The target was a TfoX/Sxy family protein from the Terrabacteria group, and the sequence used may represent a single domain of it. Its binding site comprised a largely hydrophobic set of strands and the loops beside them.

The target sequence was: MAYDELLAKRVQKTLAACGLEFIERKMFGGIAFMLNGNMCCGIIQDELVLRVGRETAREMIQDDHIRTMDFTGRPMHGFVMVEAEALMNNNSLFEWLEPAISFASSLPPK

The starting design, a minibinder of 82 residues, was: SKKREKLKRRYLKMLKRKHKALAKYVRWAARNGVPRSAVEEKVKEFLTLAQNIAEEMADAELSFFPLVKSKFHSTLLKEVYQ

Computed backbone of the complex, before any changes:
């Protein structure tokens, strides 16, 4: 399967605990979580994808556990990828998701 | 708008087609002794195109596509060159 289903359940539980309504969308080898029609986050294999906006992404990519795309070296503007090891260690999943939730919540509904 | 959604769907269709062709090329190249670095360059060209389109359209689904396909091709290259 193209994404970690246990990680997907963790994301679902975290969003629900925040009182958020979301829609899941399976997208080309991954899964995306939509808040009011705006992508908030997603999962590709064992990595968490966060849509945090350009400003926050620029700050977050300085973290060793944050990655760009493998081949371009250029970050996808407004997106960061969190490696699997970071999701298992010290930070709660909510701490990773919070900037993405904040960003998606700041956008007009679609 | 309906025009913007239609254009987005056309880009996704074109990119999916290019992705499938690239995956075939990667497998063929490995069987025929093309150096991995040269194949990585072709993958980079494709992902850069997808990334540029996503930025031009300012669309999250188009942005998610190259992230997904970057991982796909990273995995494929490991499989066929190892």
């Amino acid at each position: 399967m193209a994404y970690d289903e246990l990680l997907a359940k963790r994301v679902q539980k975290t969003l629900a605990a925040c009182g958020l309504e979301f829609i899941e969308r399976k997208m080309f080898g991954g899964i995306a979580f939509m808040l009011n029609g705006n992508m908030c986050c997603g999962i590709i294999q064992d990595e968490l994808v966060l849509r945090v906006g350009r400003e926050t992404a620029r700050e977050m990519i300085q973290d060793d556990h944050i990655r760009t795309m493998d081949f371009t070296g250029r970050p996808m503007h407004g997106f960061v990828m969190v490696e699997a090891e970071a999701l298992m260690n010290n930070n709660s999943l909510f701490e990773w998701l919070e900037p993405a939730i904040s960003f998606a919540s700041s956008l007009p509904p679609k | 708008s309906k025009k913007r959604e239609k254009l987005k769907r056309r880009y996704l269709k074109m990119l999916k087609r290019k992705h499938k062709a690239l995956a075939k090329y990667v497998r063929w190249a490995a069987r025929n002794g093309v150096p991995r670095s040269a194949v990585e360059e072709k993958v980079k060209e494709f992902l850069t195109l997808a990334q540029n389109i996503a930025e031009e359209m300012a669309d999250a689904e188009l942005s998610f596509f190259p992230l997904v396909k970057s991982k796909f091709h990273s995995t494929l290259l490991k499989e066929v060159y190892q």

In the starting complex, helix 3 of the binder lay across the strands, with its F64 among target residues including M27, M39, I44 and V49. Helix 2 followed the target loop bearing F71, T72, R74 and M76. All structures and effects described here were computed predictions, and none was measured. Each mutant was made from, and compared with, the best design so far, termed the current lead.

When S74T was introduced into the starting design, predicted binding improved. The serine, in helix 3, had rested against target F71, whereas the threonine only grazed it. Elsewhere, binder E61 gained contact with target F28, and binder R9 no longer lay near the like charge of target R25. These distant adjustments may have helped, since the local contact did not explain the gain. The mutant became the current lead.

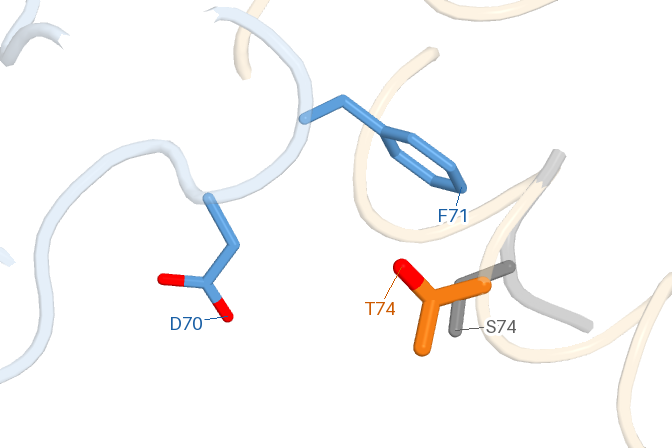
S74T is shown beside target D70 and F71, with the old side chain in gray, the new one in orange and target residues in blue. Throughout, dashed lines are the polar contacts of just the one model drawn; a bond that most other predictions lack is treated as absent in the text.

The binder with A60F/E61Y was predicted to be a far weaker hit than the current lead. In helix 3, A60 had touched target R51, and E61 had lain against target M27 and F28. After the replacements, the binder could not be placed reliably. Two aromatic rings may have been too bulky for this edge of the interface, although their effects could not be separated. Neither was kept.

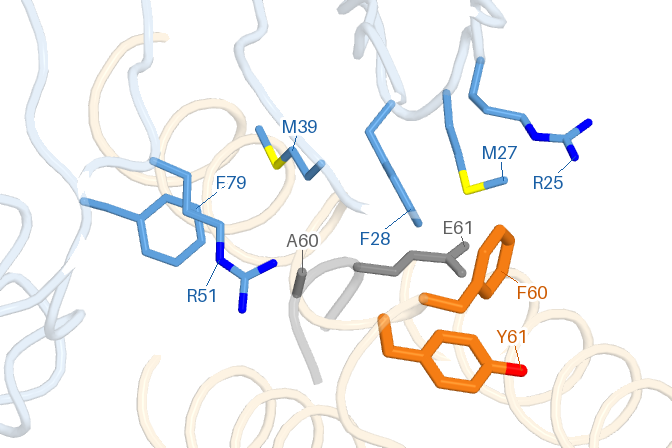
A60F/E61Y is shown with target R25, M27, F28, M39, R51 and F79.

Swapping in L12M produced a weaker binder in the prediction. The leucine had reached from helix 1 to target F28, but the methionine found no stable partner, and binder K16 also lost its contact with that ring. A branched leucine plausibly held the ring better than a more flexible methionine could. L12 was retained.

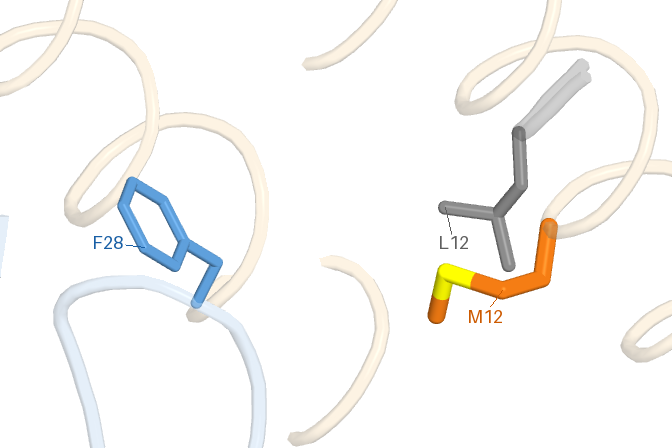
L12M is shown beside target F28.

Under L12F/A54L, computed affinity fell sharply. The phenylalanine preserved the contact with target F28, although binder K16 and E61 lost theirs. In helix 2, A54 had sat against target M76, whereas the larger leucine made no lasting contact. Added bulk at either position could have disturbed the fit, and the mutant was discarded.

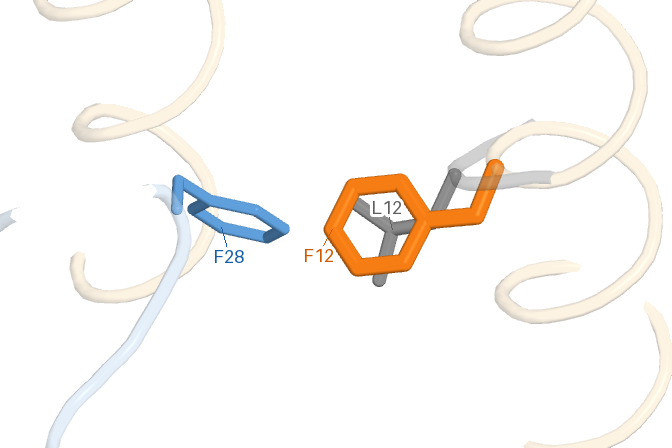
L12F is shown beside target F28.

The next mutant, K44E/V68I/T75I, greatly worsened predicted binding. Binder K44 had leaned on target T72, which the glutamate scarcely reached. At binder position 68, isoleucine kept the valine's contacts with target F28 and I44 but exchanged G29 for M1. At position 75, isoleucine lacked the hydroxyl needed for the threonine's hydrogen bond to target Q45. The lost bond, the charge reversal and the added bulk were all possible contributors, and the current lead stood.

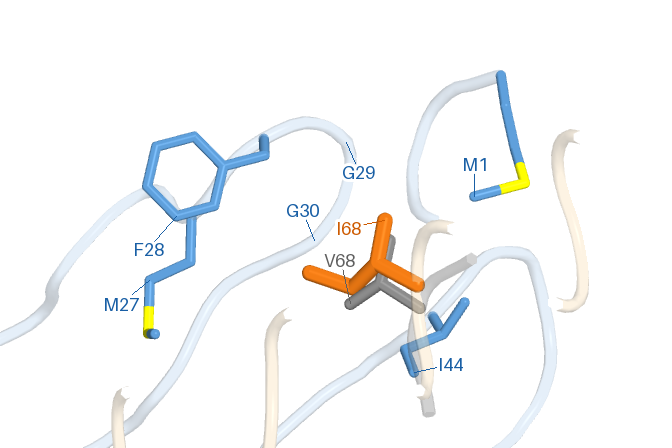
V68I is shown with target M1, M27, F28, G29, G30 and I44.

Mutant E55L/E61I was modelled as a severely compromised binder. E55, in helix 2, had formed a salt bridge with target R74, while E61 had adjoined target M27 and F28. No dependable arrangement of the complex emerged with the hydrophobic replacements. Leucine could not supply the charge for that bridge, but the change at position 61 may have mattered as much. Both glutamates stayed.

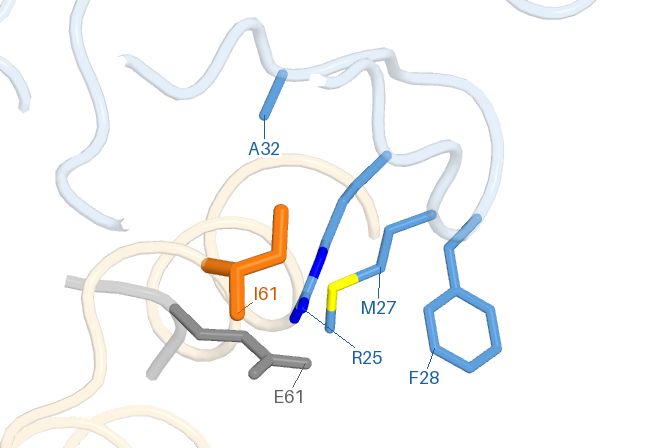
E61I is shown with target R25, M27, F28 and A32.

When A54Y/E61N was introduced into the current lead, predicted binding was greatly weakened. The tyrosine lost the alanine's contact with target M76. The asparagine left target M27 and F28 for M34 and hydrogen bonded to the target backbone at G37 and M39, while binder L12 and K16 parted from F28. As with A54L, a larger residue at position 54 accompanied a large loss, suggesting limited room there, though neither replacement was tested alone. The mutant was dropped.

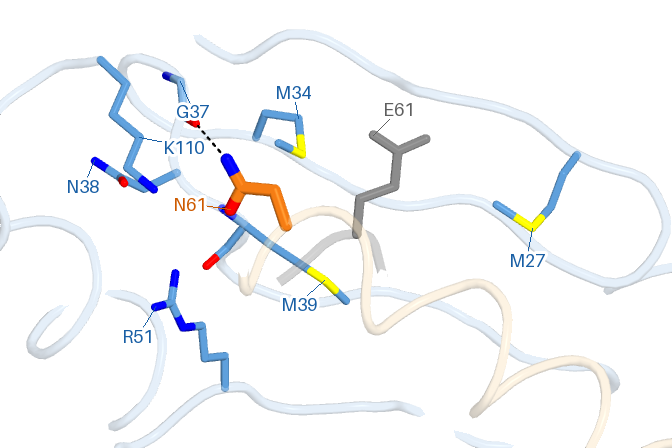
E61N is shown with target residues including M27, M34, G37 and M39.

The binder with S63A/P66Y was a stronger predicted hit than the current lead. Alanine kept the serine's contacts with target M76 and F79, and tyrosine touched target T72 and M76 where proline had touched M69 and M76. Both replacements could have steadied helix 3, because alanine favors helices and proline lacks the backbone hydrogen that they normally use. A methyl group also suited the nonpolar surroundings. The credit could not be divided, and both were carried forward.

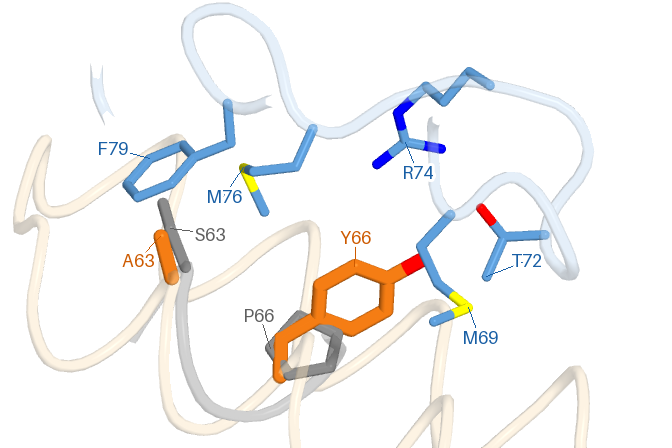
S63A/P66Y is shown with target M69, T72, R74, M76 and F79.

With S70M swapped in, the design was expected to bind much like the current lead. The serine in helix 3 had contacted target M69, and the methionine extended to F71 as well. However, binder K71 lost target M69 and binder L77 lost target F71, so the packing may merely have been redistributed. The current lead was unchanged.

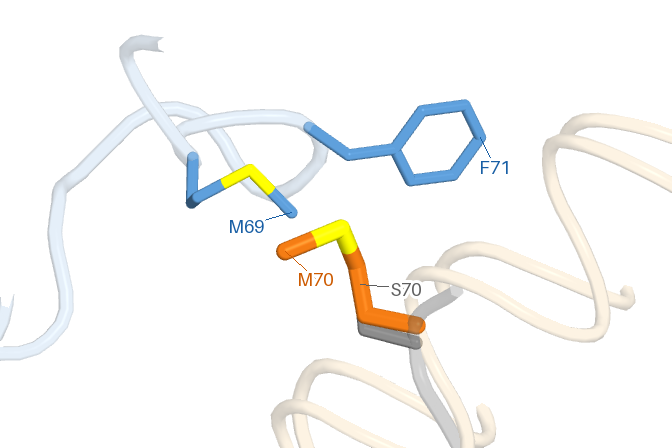
S70M is shown with target M69 and F71.

Under E40T/K44N/E79M, predicted affinity held steady. In helix 2, T40 settled against target F71, which the glutamate had only brushed, and position 44 switched from target T72 to F71. In helix 3, M79 made marginal contact with target M1, where the glutamate had no regular partner. These positions appeared tolerant, but the replacements brought no clear benefit and were not adopted.

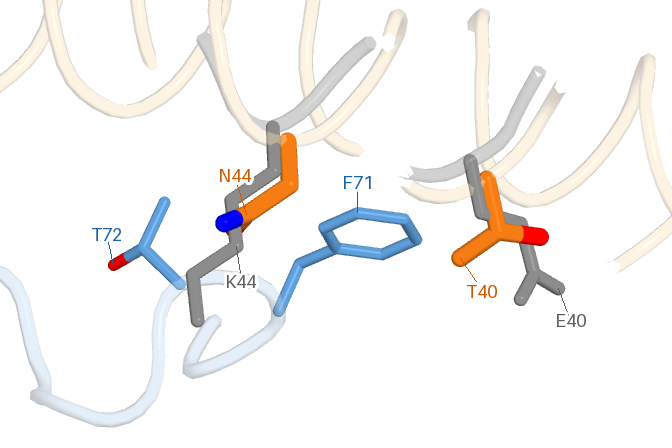
E40T/K44N is shown with target F71 and T72.

The combination Q51E/V68A/T75N left modelled binding about the same. Binder Q51 had hydrogen bonded to target T72 and the backbone of R74 and P75, whereas glutamate, which lacks an amide donor, retained only contact with target M76. A68 kept target I44 but lost M27 and G29, and N75 preserved the hydrogen bond to target Q45. New contacts from binder A54 and E55 to target M76 may have offset the losses. The mutant was not taken further.

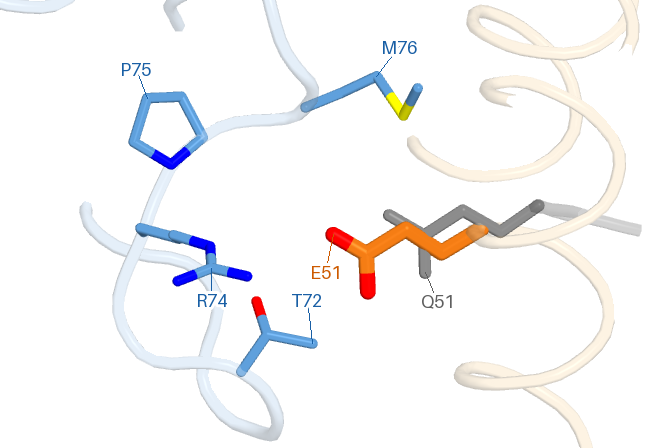
Q51E is shown with target T72, R74, P75 and M76.

Mutant A63G/T75E behaved in the prediction as a binder equivalent to the current lead. Glycine gave up most of the alanine's contact with target M76 and F79. Glutamate remained against target M1 but did not reproduce the threonine's hydrogen bond to target Q45. Neither lost interaction therefore seemed indispensable in this background, although the current lead kept A63 and T75.

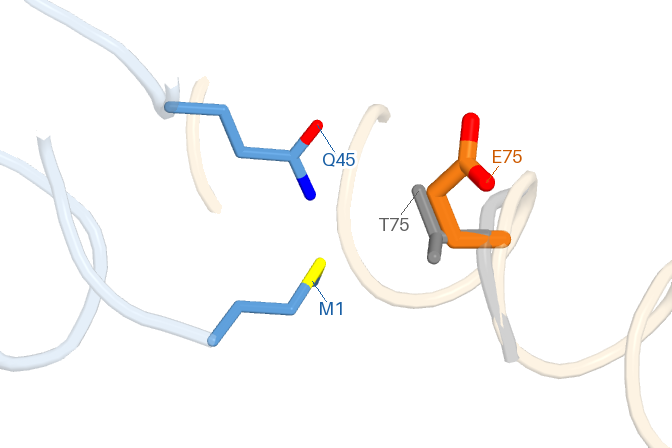
T75E is shown with target M1 and Q45.

When L47M/F64A/F72L was introduced, predicted binding became far weaker. Binder F64 had filled a hydrophobic pocket lined by target M27, I31, A32, M39, I44 and V49, and alanine reached only M39. M47 lost the leucine's contact with target F71 and merely skimmed T72, while L72 traded target M1 for glancing contacts with F28 and Q45. Emptying the pocket was the likeliest cause, though it was not isolated. All three replacements were rejected.

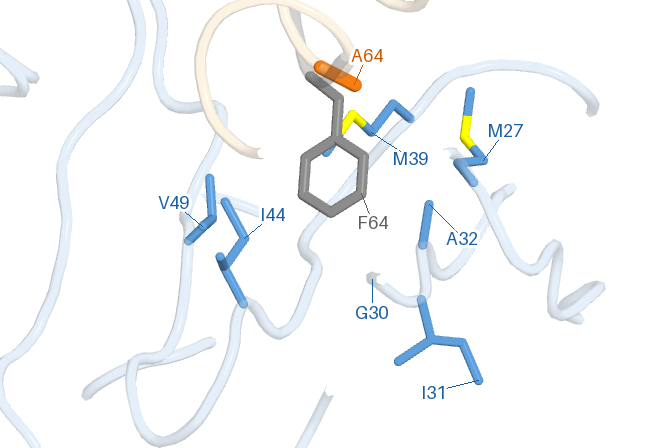
F64A is shown with target M27, G30, I31, A32, M39, I44 and V49.

The binder with T48N/Q51P/E55W was computed to be a much weaker hit. Position 48 stayed peripheral, moving from target T72 and R74 toward G73. Proline lost all the hydrogen bonds of Q51, and tryptophan exchanged the salt bridge to target R74 for contact with P75 and M76. Since Q51E had shed the same hydrogen bonds in a tolerated mutant, distortion of helix 2 by proline or loss of the salt bridge seemed the better explanation. The current lead remained in place.

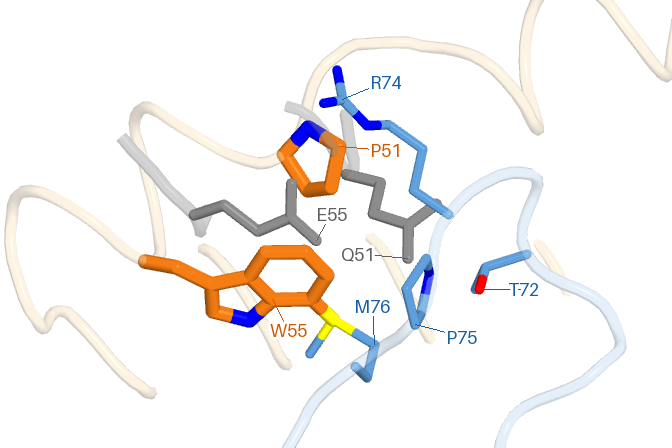
Q51P/E55W is shown with target T72, R74, P75 and M76.

Swapping in K71R gave a design predicted to bind about as well as the current lead. The arginine in helix 3 kept the lysine's contacts with target I44, Q45 and M69 and added a salt bridge to target E47. Exposed charge pairs often yield little once the cost of displacing water is paid, which may have applied here. The lysine was retained.

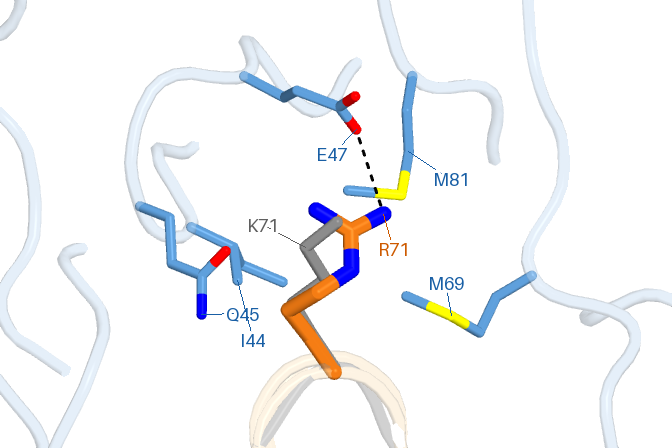
K71R is shown with target I44, Q45, E47, M69 and M81.

Under A63I/K69H, computed affinity was essentially unchanged. Isoleucine met target M76 and F79 as alanine had, and histidine lay against target F28, which the lysine had hardly reached. Together with the glycine mutant, this suggested that binder position 63 accepted a range of sizes without rewarding extra bulk. Neither replacement was carried forward.

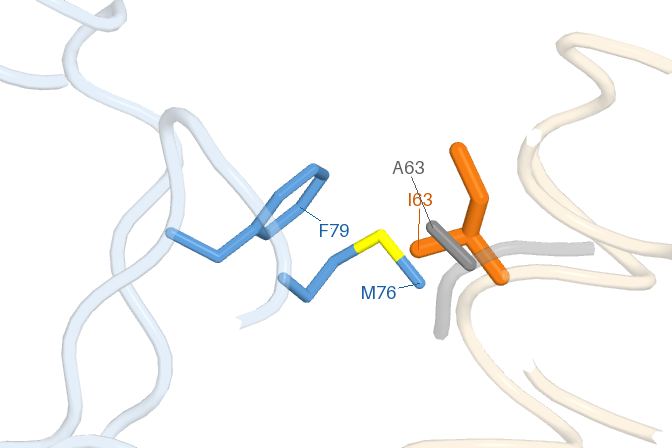
A63I is shown with target M76 and F79.

The replacement N52L had little effect on predicted binding. The asparagine in helix 2 had hydrogen bonded to target R74, and leucine made only faint contact with it. The bond appeared dispensable, perhaps because binder E55 already paired with the same arginine. The current lead was kept.

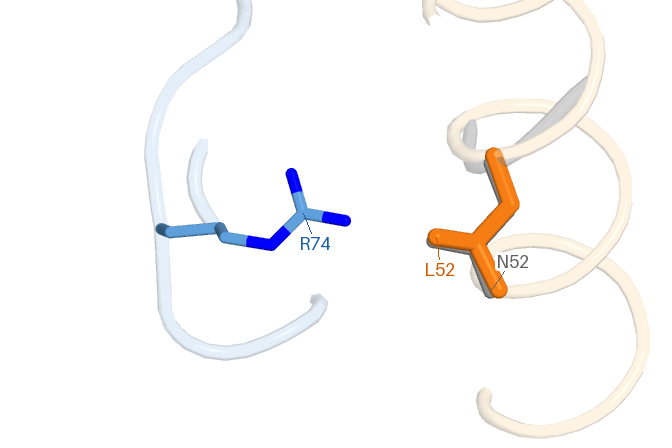
N52L is shown beside target R74.

Mutant K6R/V68S/S70M was modelled as an improved binder. Position 6, in helix 1, had no persistent target contact before or after. V68 had touched target M27, G29 and I44, whereas serine kept I44 and hydrogen bonded to the backbone of target F28. M70 added target D70 to the existing contact with M69. Because S70M alone had been neutral, the new backbone bond was an attractive explanation, but a contribution from K6R or a joint effect could not be excluded. The mutant became the current lead.

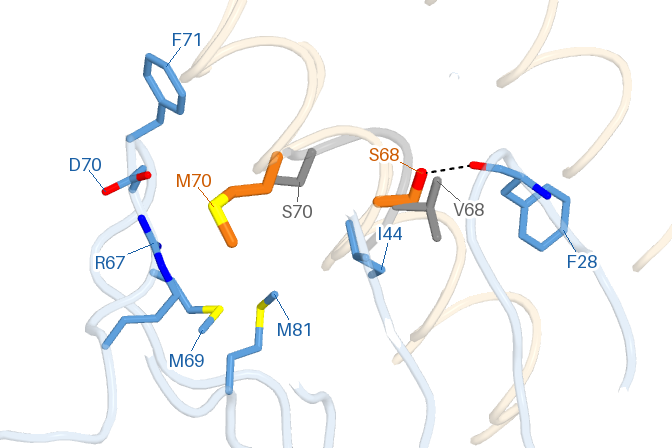
V68S/S70M is shown with target F28, I44, R67, M69, D70, F71 and M81.

When Y66E/L67D/H73I was introduced into the current lead, predicted binding weakened greatly. Y66 had contacted target M69 and M76 and hydrogen bonded to T72, and H73 had rested on target F71, but neither new residue held a contact. L67 had nestled among target M69, F79 and M81, of which aspartate kept only M69. The binder also shifted on the target. Placing carboxylates against this nonpolar surface was probably costly, although the replacements were not separated, and the mutant was discarded.

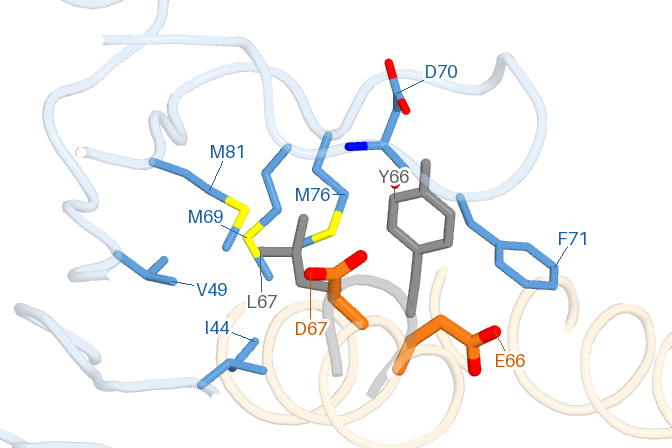
Y66E/L67D is shown with target I44, V49, M69, D70, F71, M76 and M81.

The best design overall carried K6R/S63A/P66Y/V68S/S70M/S74T. It was predicted to bind far better than the starting design, and its interface was modelled with confidence.

Its sequence was: SKKRERLKRRYLKMLKRKHKALAKYVRWAARNGVPRSAVEEKVKEFLTLAQNIAEEMADAELAFFYLSKMKFHTTLLKEVYQ

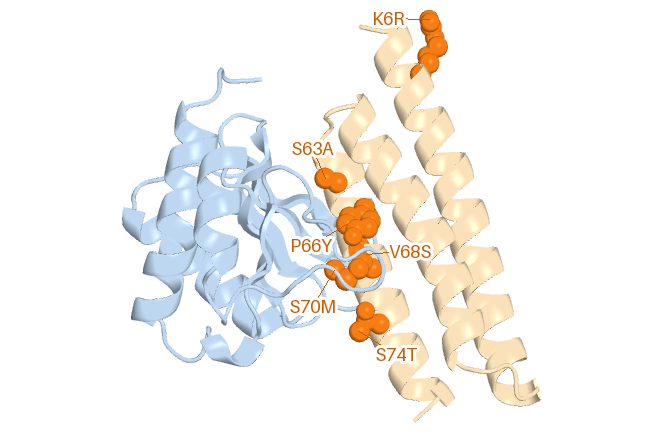
The whole final complex is shown with the target in pale blue, the binder in pale orange and the side chains that differ from the start as orange spheres.

Taken together, the predictions favored a binder whose helix 3 presented a hydrophobic center: a large aromatic residue at position 64 for the pocket around target M27, M39, I44 and V49, and leucine at 67 for target M69, F79 and M81. Around this center they favored tyrosine at 66 together with alanine at 63, threonine at 74, and serine at 68, able to bond to the target backbone, in the company of M70 and R6. On one flank, leucine at binder position 12 was preferred to methionine against target F28. On the other, binder V43, L47, H73 and L77 surrounded target F71, a small A54 met target M76, and an acidic E55 paired with target R74.

The predictions disfavored mutants that truncated binder F64, put acidic residues at 66 and 67, introduced proline into helix 2, enlarged A54 or A60, or replaced E55 or E61, although each of these cautions rested on replacements made in combination. Binder positions 40, 52, 63 and 71 appeared more permissive, and an added contact or salt bridge did not by itself ensure higher predicted affinity.